# Nanobody substitutions against a bacterial histidine kinase domain protein

The target is a bacterial signal transduction histidine kinase dimerisation/phosphoacceptor domain-containing protein.

Target sequence: MGTPSEPVSLSADQIGELNRQLSNMRHDINNHLSLIMAAVELIRYKPQMGERMMVTLAEQPPKISEALRKFSVEFEGALRITRS

Starting nanobody, numbered sequentially along the chain: QVQLVESGGGLVQAGGSLRLSCAASGFTGPIYQEHWYRQAPGKEREWVAAIFRLAGTTHYADSVKGRFTISRDNAKNTVYLQMNSLKPEDTAVYYCNVIALDDYGRLQQYWGQGTQVTVSS

Structure prediction before any mutation:
């Protein structure tokens, strides 16, 4: 896995689709970050919900990692990134 | 079924005012935060304003402070964004966002469909 061995040519449609997938990834990540911040506020102002909010907090980082991984697969596939 | 429906967008001259509404329905758990976001063509979605219900505070992006006001009407279950002294750079689709508990007590985030605001010079 590395850089492509030859130049890669992408059509306007292919570039547009890749940009859409990047935007979807950013949206998903921002949603997960928003839930982290809301859970922190809830713990501060309603401590009796702390156990449930800790579960919410623990769930978000793996979902962020998955959103990143999913886009990385699309990016590498579109740019034909293979072992040299 | 949770629904958020924005309204009040339109075309307005620079210096003018608009009031956006977000009518909320179908929530079975408490609402903790209400937000407005906006997205201009070709740009990333940008946070605009928020109500933090537990803290009892409102917050604004620097670009809108002094011009925009977020408020709510609990009886109507509606969040408002009063936009004054509008500028062409305020042109965007405006989205309502709510953070609340669902039927299972899980913290969830909900989005409306957006309403277009266009500010002409």
């Amino acid at each position: 896995m590395g850089t492509p061995s030859e130049p890669v040519s992408l059509s306007a449609d292919q570039i547009g689709e890749l940009n859409r997938q990047l935007s979807n990834m950013r949206h998903d990540i921002n949603n997960h970050l928003s839930l982290i911040m809301a859970a922190v506020e809830l713990i501060r102002y309603k401590p009796q919900m702390g156990e449930r909010m800790m579960v919410t907090l623990a769930e978000q980082p793996p979902k962020i990692s998955e959103a990143l991984r999913k886009f990385s697969v699309e990016f590498e596939g579109a740019l034909r990134i293979t072992r040299s | 079924q949770v629904q958020l429906v924005e309204s009040g967008g339109g075309l307005v001259q620079a210096g003018g005012s608009l009031r956006l509404s977000c009518a909320a329905s179908g929530f079975t758990g408490p609402i903790y935060q209400e937000h407005w976001y906006r997205q201009a063509p070709g740009k990333e979605r940008e946070w605009v304003a928020a109500i933090f219900r537990l803290a009892g505070t409102t917050h604004y992006a620097d670009s809108v402070k002094g011009r925009f006001t977020i408020s709510r009407d609990n009886a109507k279950n509606t969040v408002y964004l009063q936009m004054n002294s509008l500028k062409p750079e305020d042109t965007a689709v405006y989205y309502c966002n709510v953070i609340a508990l669902d039927d299972y007590g899980r913290l969830q985030q909900y989005w409306g469909q957006g309403t277009q605001v266009t500010v002409s010079s």

All structures and effects on binding described here come from prediction, not laboratory measurement.

Step 1. Consider Q to G at position 33, F to M at 52 and R to K at 106 in the starting nanobody, our first template. Do they raise, lower or preserve predicted binding? Result: They lower it sharply. Binder Q33 hydrogen-bonds to target E41 and F52 rests against it, while R106 only grazes target R52. The variant has no reliable placement, perhaps because glycine cannot supply that side-chain bond.

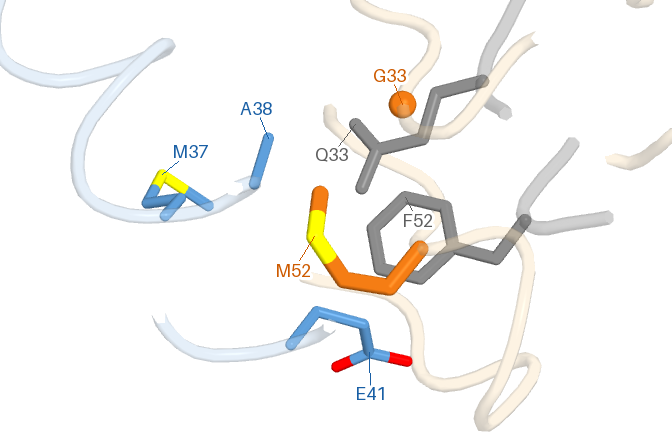
F to M at 52 and Q to G at 33 near target M37, A38 and E41, with old side chains gray, new ones orange and target residues blue. Each close-up shows one of several predicted models, with close polar atoms joined by dashes; a bond that most other predictions lack is treated as absent in the text.

Step 2. With I to H at position 99 and G to Y at 105, would the variant be predicted to bind less well than the template? Result: Yes, far less well. In CDR3, I99 lies against target A38 and the G105 backbone hydrogen-bonds to target R52. The new contacts are uncertain, but polar histidine may suit the alanine surface poorly.

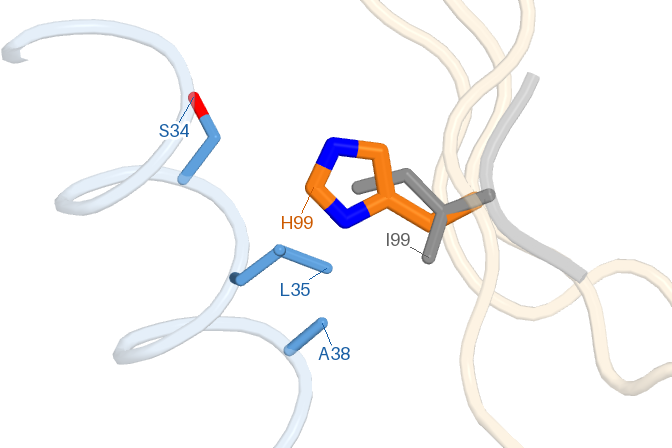
I to H at 99 near target S34, L35 and A38.

Step 3. Do Q to Y at position 33, A to W at 55 and L to V at 107 cost predicted affinity? Result: Yes, a great deal. Binder L107 nestles among target A38, A39, L42 and M53, a hydrophobic patch that shorter valine may underfill. The variant cannot be placed confidently, and large rings replacing Q33 at target E41 and A55 at target Y45 could also contribute.

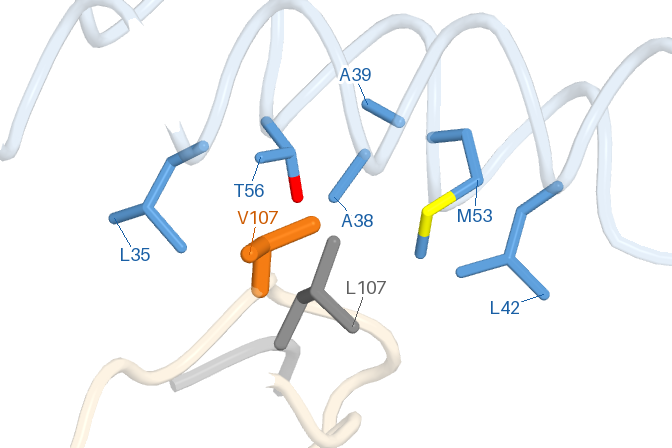
L to V at 107, laid onto the earlier design's pose, near target A38, A39, L42 and M53.

Step 4. What do F to L at position 52, L to F at 107 and Q to V at 108 do to predicted affinity? Result: They lower it greatly, leaving no dependable pose. The ring against target E41 is removed, and a rigid ring replaces leucine at the hydrophobic patch, where it may fit badly. Binder Q108 only brushes target L35.

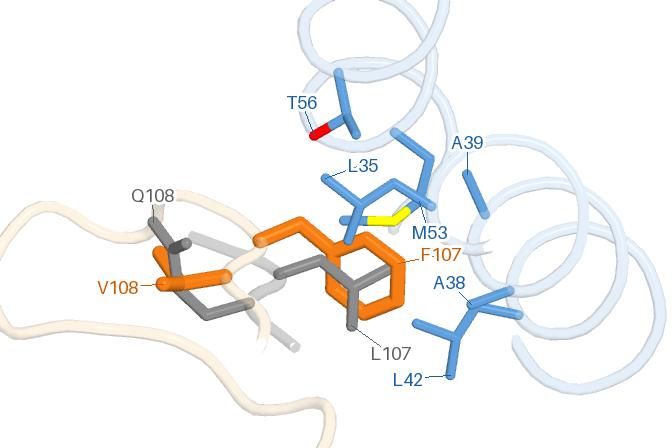
L to F at 107 and Q to V at 108 near target L35, A38, L42 and M53.

Step 5. Where does a variant with Y to K at position 32, I to F at 99 and L to I at 101 land in predicted binding? Result: Far below the template. The original residues cover target L42, A38 and M49, respectively. No clear pose emerges, though a charge beside leucine or extra bulk against the helix could be costly.

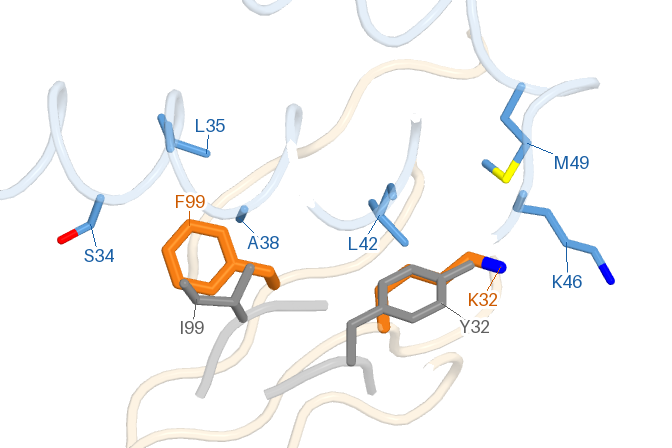
Y to K at 32 and I to F at 99 near target A38, L42, K46 and M49.

Step 6. Consider L to M at position 54, A to P at 55 and L to V at 107. Which way does predicted binding move? Result: Steeply down, with the pose unresolved. In CDR2, L54 meets target L42 and Y45, and A55 also meets Y45. Proline may distort this loop, but valine at 107, shared with step 3, is another suspect.

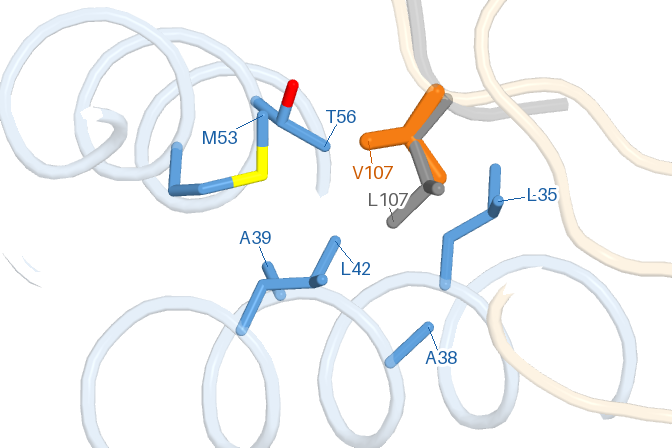
L to V at 107 near target A38, A39, L42 and M53.

Step 7. Would Q to F at position 33 with L to K at 107 be expected to bind less well than the template? Result: Yes, much less well. The placement is uncertain, but phenylalanine cannot replace the hydrogen bond to target E41, and lysine brings charge to a position that faces hydrophobic residues.

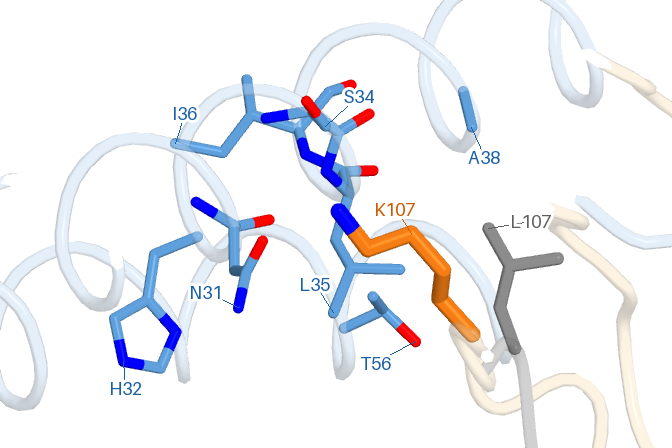
L to K at 107, laid onto the earlier design's pose, near target S34, L35, A38 and T56.

Step 8. Is predicted affinity lost with Y to F at position 104 and L to F at 107? Result: Yes, heavily, and no trustworthy pose remains. Binder Y104 hardly reaches target R52 and gives up only a hydroxyl, so suspicion falls more on the ring at 107.

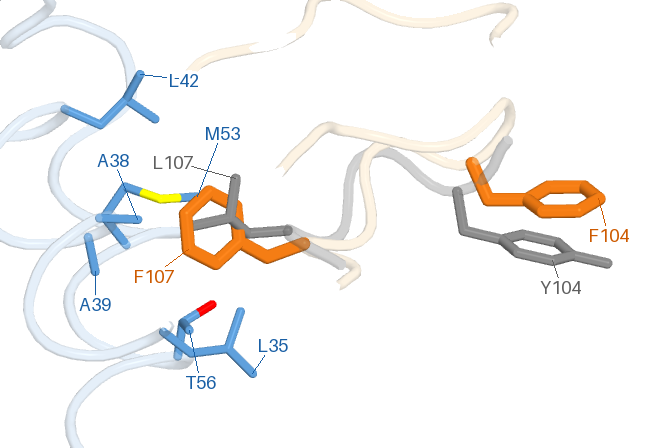
L to F at 107 and Y to F at 104, with target A38, A39, L42 and M53.

Step 9. What does Y to M at position 104 with L to F at 107 do to predicted affinity? Result: It lowers it greatly, again without a settled pose. A flexible side chain near target R52 brings no rescue, consistent with phenylalanine fitting the hydrophobic patch poorly.

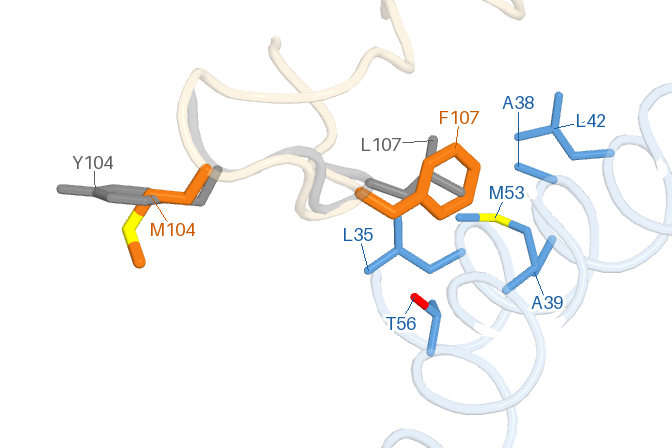
L to F at 107 and Y to M at 104, with target A38, A39, L42 and M53.

Step 10. Where do R to L at position 106 and L to I at 107 put predicted binding? Result: Far below the template, with placement in doubt. Isoleucine matches leucine in size but branches nearer the backbone, so shape may matter at the patch. Losing binder R106, despite its faint contact with target R52, could matter too.

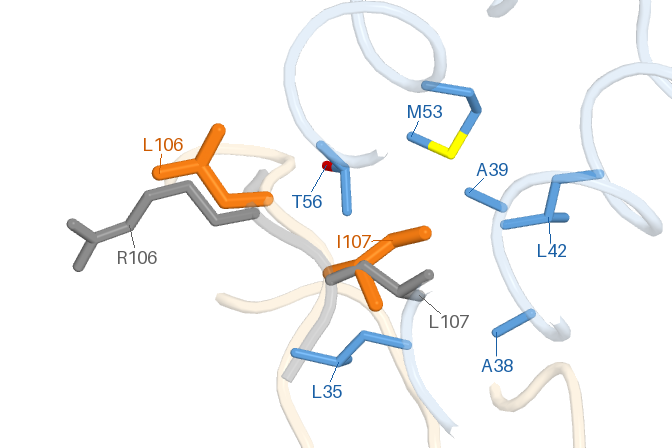
L to I at 107 and R to L at 106, with target A38, A39, L42 and M53.

Step 11. Consider Q to M at position 33, A to R at 55 and G to A at 105. Does predicted binding rise, fall or hold? Result: It falls, and the pose is unreliable. Methionine resembles glutamine in length but lacks the amide that bonds to target E41. Arginine also adds bulk beside target Y45, while alanine restricts the backbone that bonds to target R52.

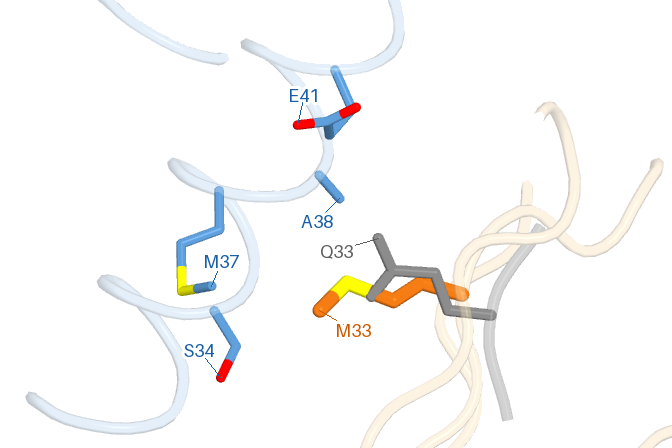
Q to M at 33 near target M37, A38 and E41.

Step 12. Would G to I at position 105 with Q to N at 109 be predicted to bind less well? Result: No, it would bind better, and it becomes the template. Binder I105 keeps the backbone bond to target R52 and adds side-chain contact there. The shorter N109 still bonds to the backbone of target N31 and touches N31 and L35. Binder I99 gains contact with target S34, while binder R45 loses its bond to target H27. Either substitution could account for the gain.

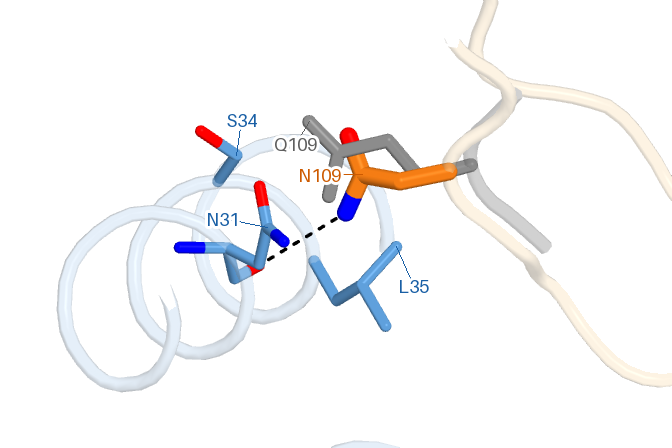
Q to N at 109 near target N31, S34 and L35.

Step 13. Do F to Y at position 52 and L to P at 107 reduce predicted affinity? Result: Yes, severely, with no convincing pose. Tyrosine adds a hydroxyl to the ring beside target E41. Proline constrains CDR3 and probably cannot cover target A38, A39 and L42 as leucine does.

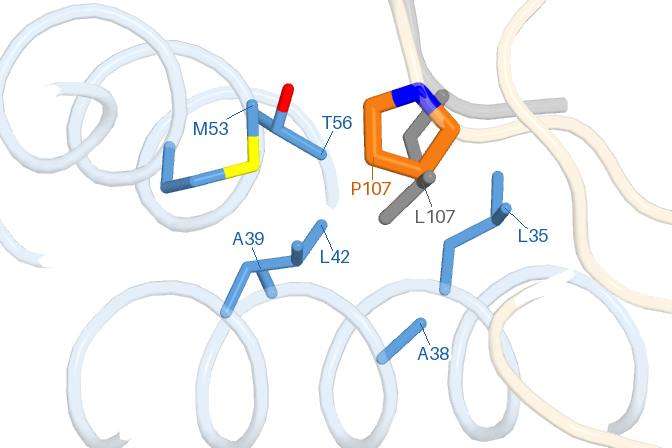
L to P at 107 near target A38, A39, L42 and M53.

Step 14. What do Y to L at position 32, F to H at 52 and Q to K at 108 do to predicted affinity? Result: They raise it, and all enter the template. Binder H52 stays against target E41 and adds a hydrogen bond that phenylalanine cannot make, a plausible but unisolated cause. L32 keeps target L42 but loses K46, and binder L101 shifts from target M49 to L42. K108, like glutamine, only skims target L35.

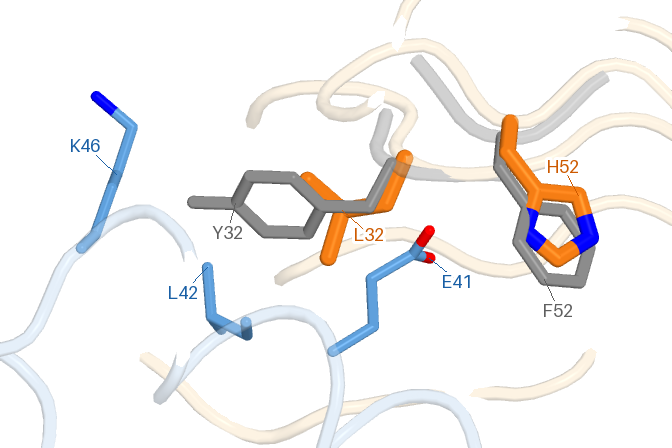
Y to L at 32 and F to H at 52 near target E41, L42 and K46.

Step 15. Where does Y to L at position 104 with N to P at 109 land in predicted binding? Result: Far below the template. L104 retains tyrosine's backbone bond to target R52, but P109 loses asparagine's hold on target N31 and L35. The bond from binder H52 to target E41 also disappears. Proline seems the likelier cause.

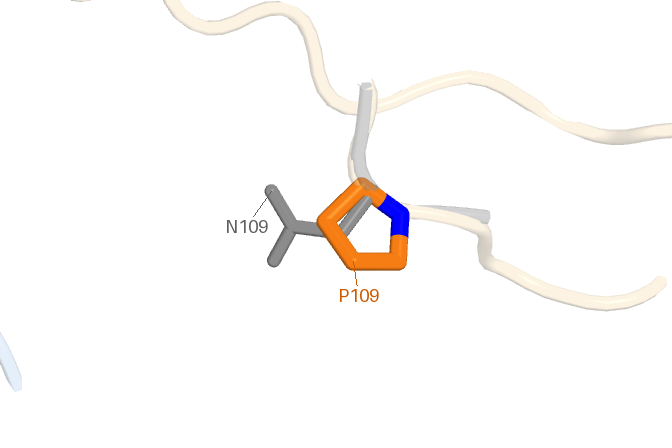
N to P at 109, with the old binder laid onto the new pose and no target residue close enough to draw.

Step 16. Consider I to G at position 105 and K to I at 108. Do they raise, lower or preserve predicted binding? Result: They raise it, giving a new template. The restored glycine only grazes target M49, R52 and M53, where isoleucine pressed against M49 and R52, and binder L101 regains M49. I108 remains marginal at target L35. These contacts do not clearly explain the gain, but bulk at 105 appears dispensable.

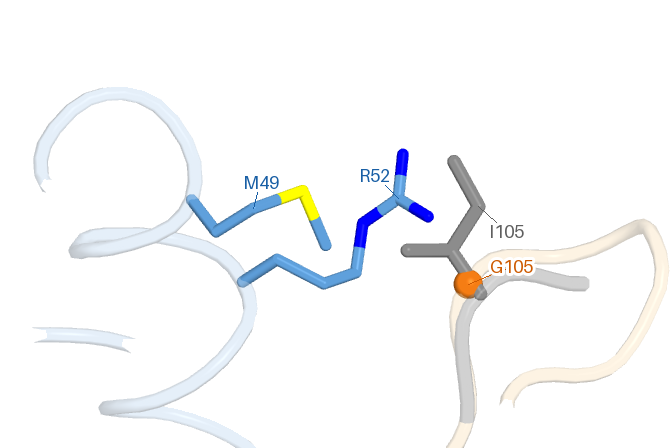
I to G at 105 near target M49 and R52.

Step 17. Would A to Y at position 55 with L to P at 107 be expected to bind less well? Result: Yes, far less well, and its position on the target is unclear. The template's L107 lies against target A38, A39, M53 and T56, contacts proline is unlikely to reproduce. Tyrosine may also crowd target Y45.

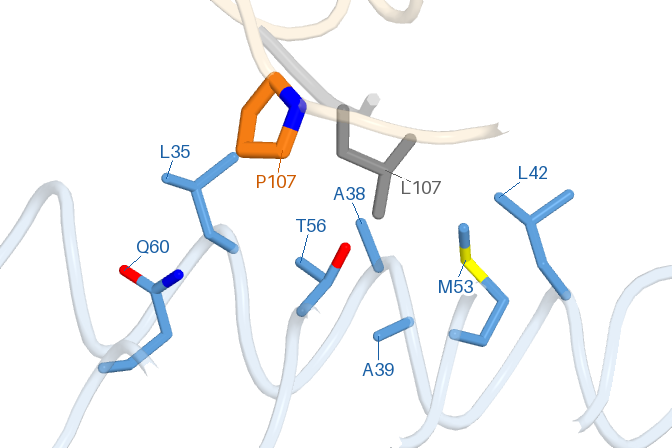
L to P at 107 near target A38, A39, M53 and T56.

Step 18. Is predicted affinity lost with E to D at position 34, Y to D at 104 and I to R at 108? Result: No, it is about the same, and the template stays. Binder position 34 makes no steady contact either way, D104 keeps the backbone bond to target R52, and R108 scarcely meets target L35. A new salt bridge from binder R106 to target E59 brings no clear net benefit.

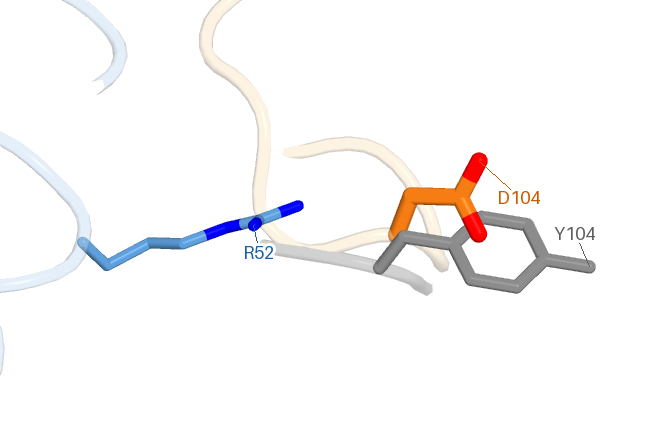
Y to D at 104 near target R52.

The best design is the template from step 16, with a confidently modelled interface and predicted binding far better than the start. It carries Y to L at position 32, F to H at 52, Q to I at 108 and Q to N at 109.

Final sequence: QVQLVESGGGLVQAGGSLRLSCAASGFTGPILQEHWYRQAPGKEREWVAAIHRLAGTTHYADSVKGRFTISRDNAKNTVYLQMNSLKPEDTAVYYCNVIALDDYGRLINYWGQGTQVTVSS

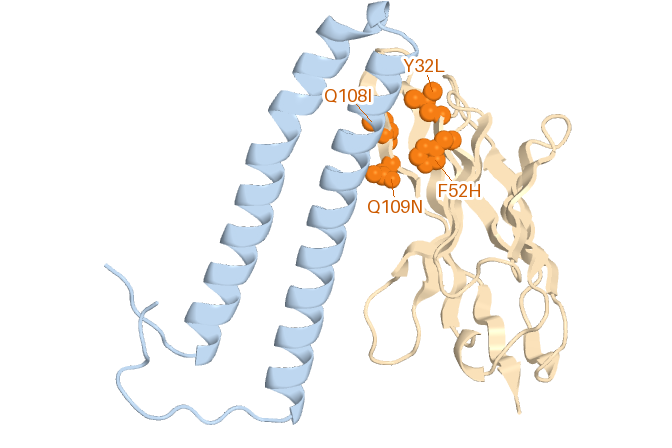
The final complex, with the target pale blue, the binder pale orange and side chains that differ from the start as orange spheres.

What does this target want from a binder? The predictions favor hydrophobic side chains on its helical face. Binder L107 covers target A38, A39, M53 and T56, with I99 at target S34 and A38. Leucines at 32, 54 and 101 surround target L42, and small A55 sits against target Y45.

Around that patch, the predictions favor hydrogen-bonding partners: Q33 and H52 for target E41, and an amide at 109 for the backbone of target N31. Framework residues, left unchanged throughout, also take part. Binder E44 forms a salt bridge with target R26, R45 bonds to target H27, and W111 touches target H27 and bonds to N31. Positions 104 and 108 appear more tolerant, the former bonding through its backbone and the latter lying at the edge.

The predictions argue against replacing L107, even with isoleucine, against replacing Q33, I99 or A55, and against proline at 109. Each of these changes came with other substitutions, so their individual costs remain inferences.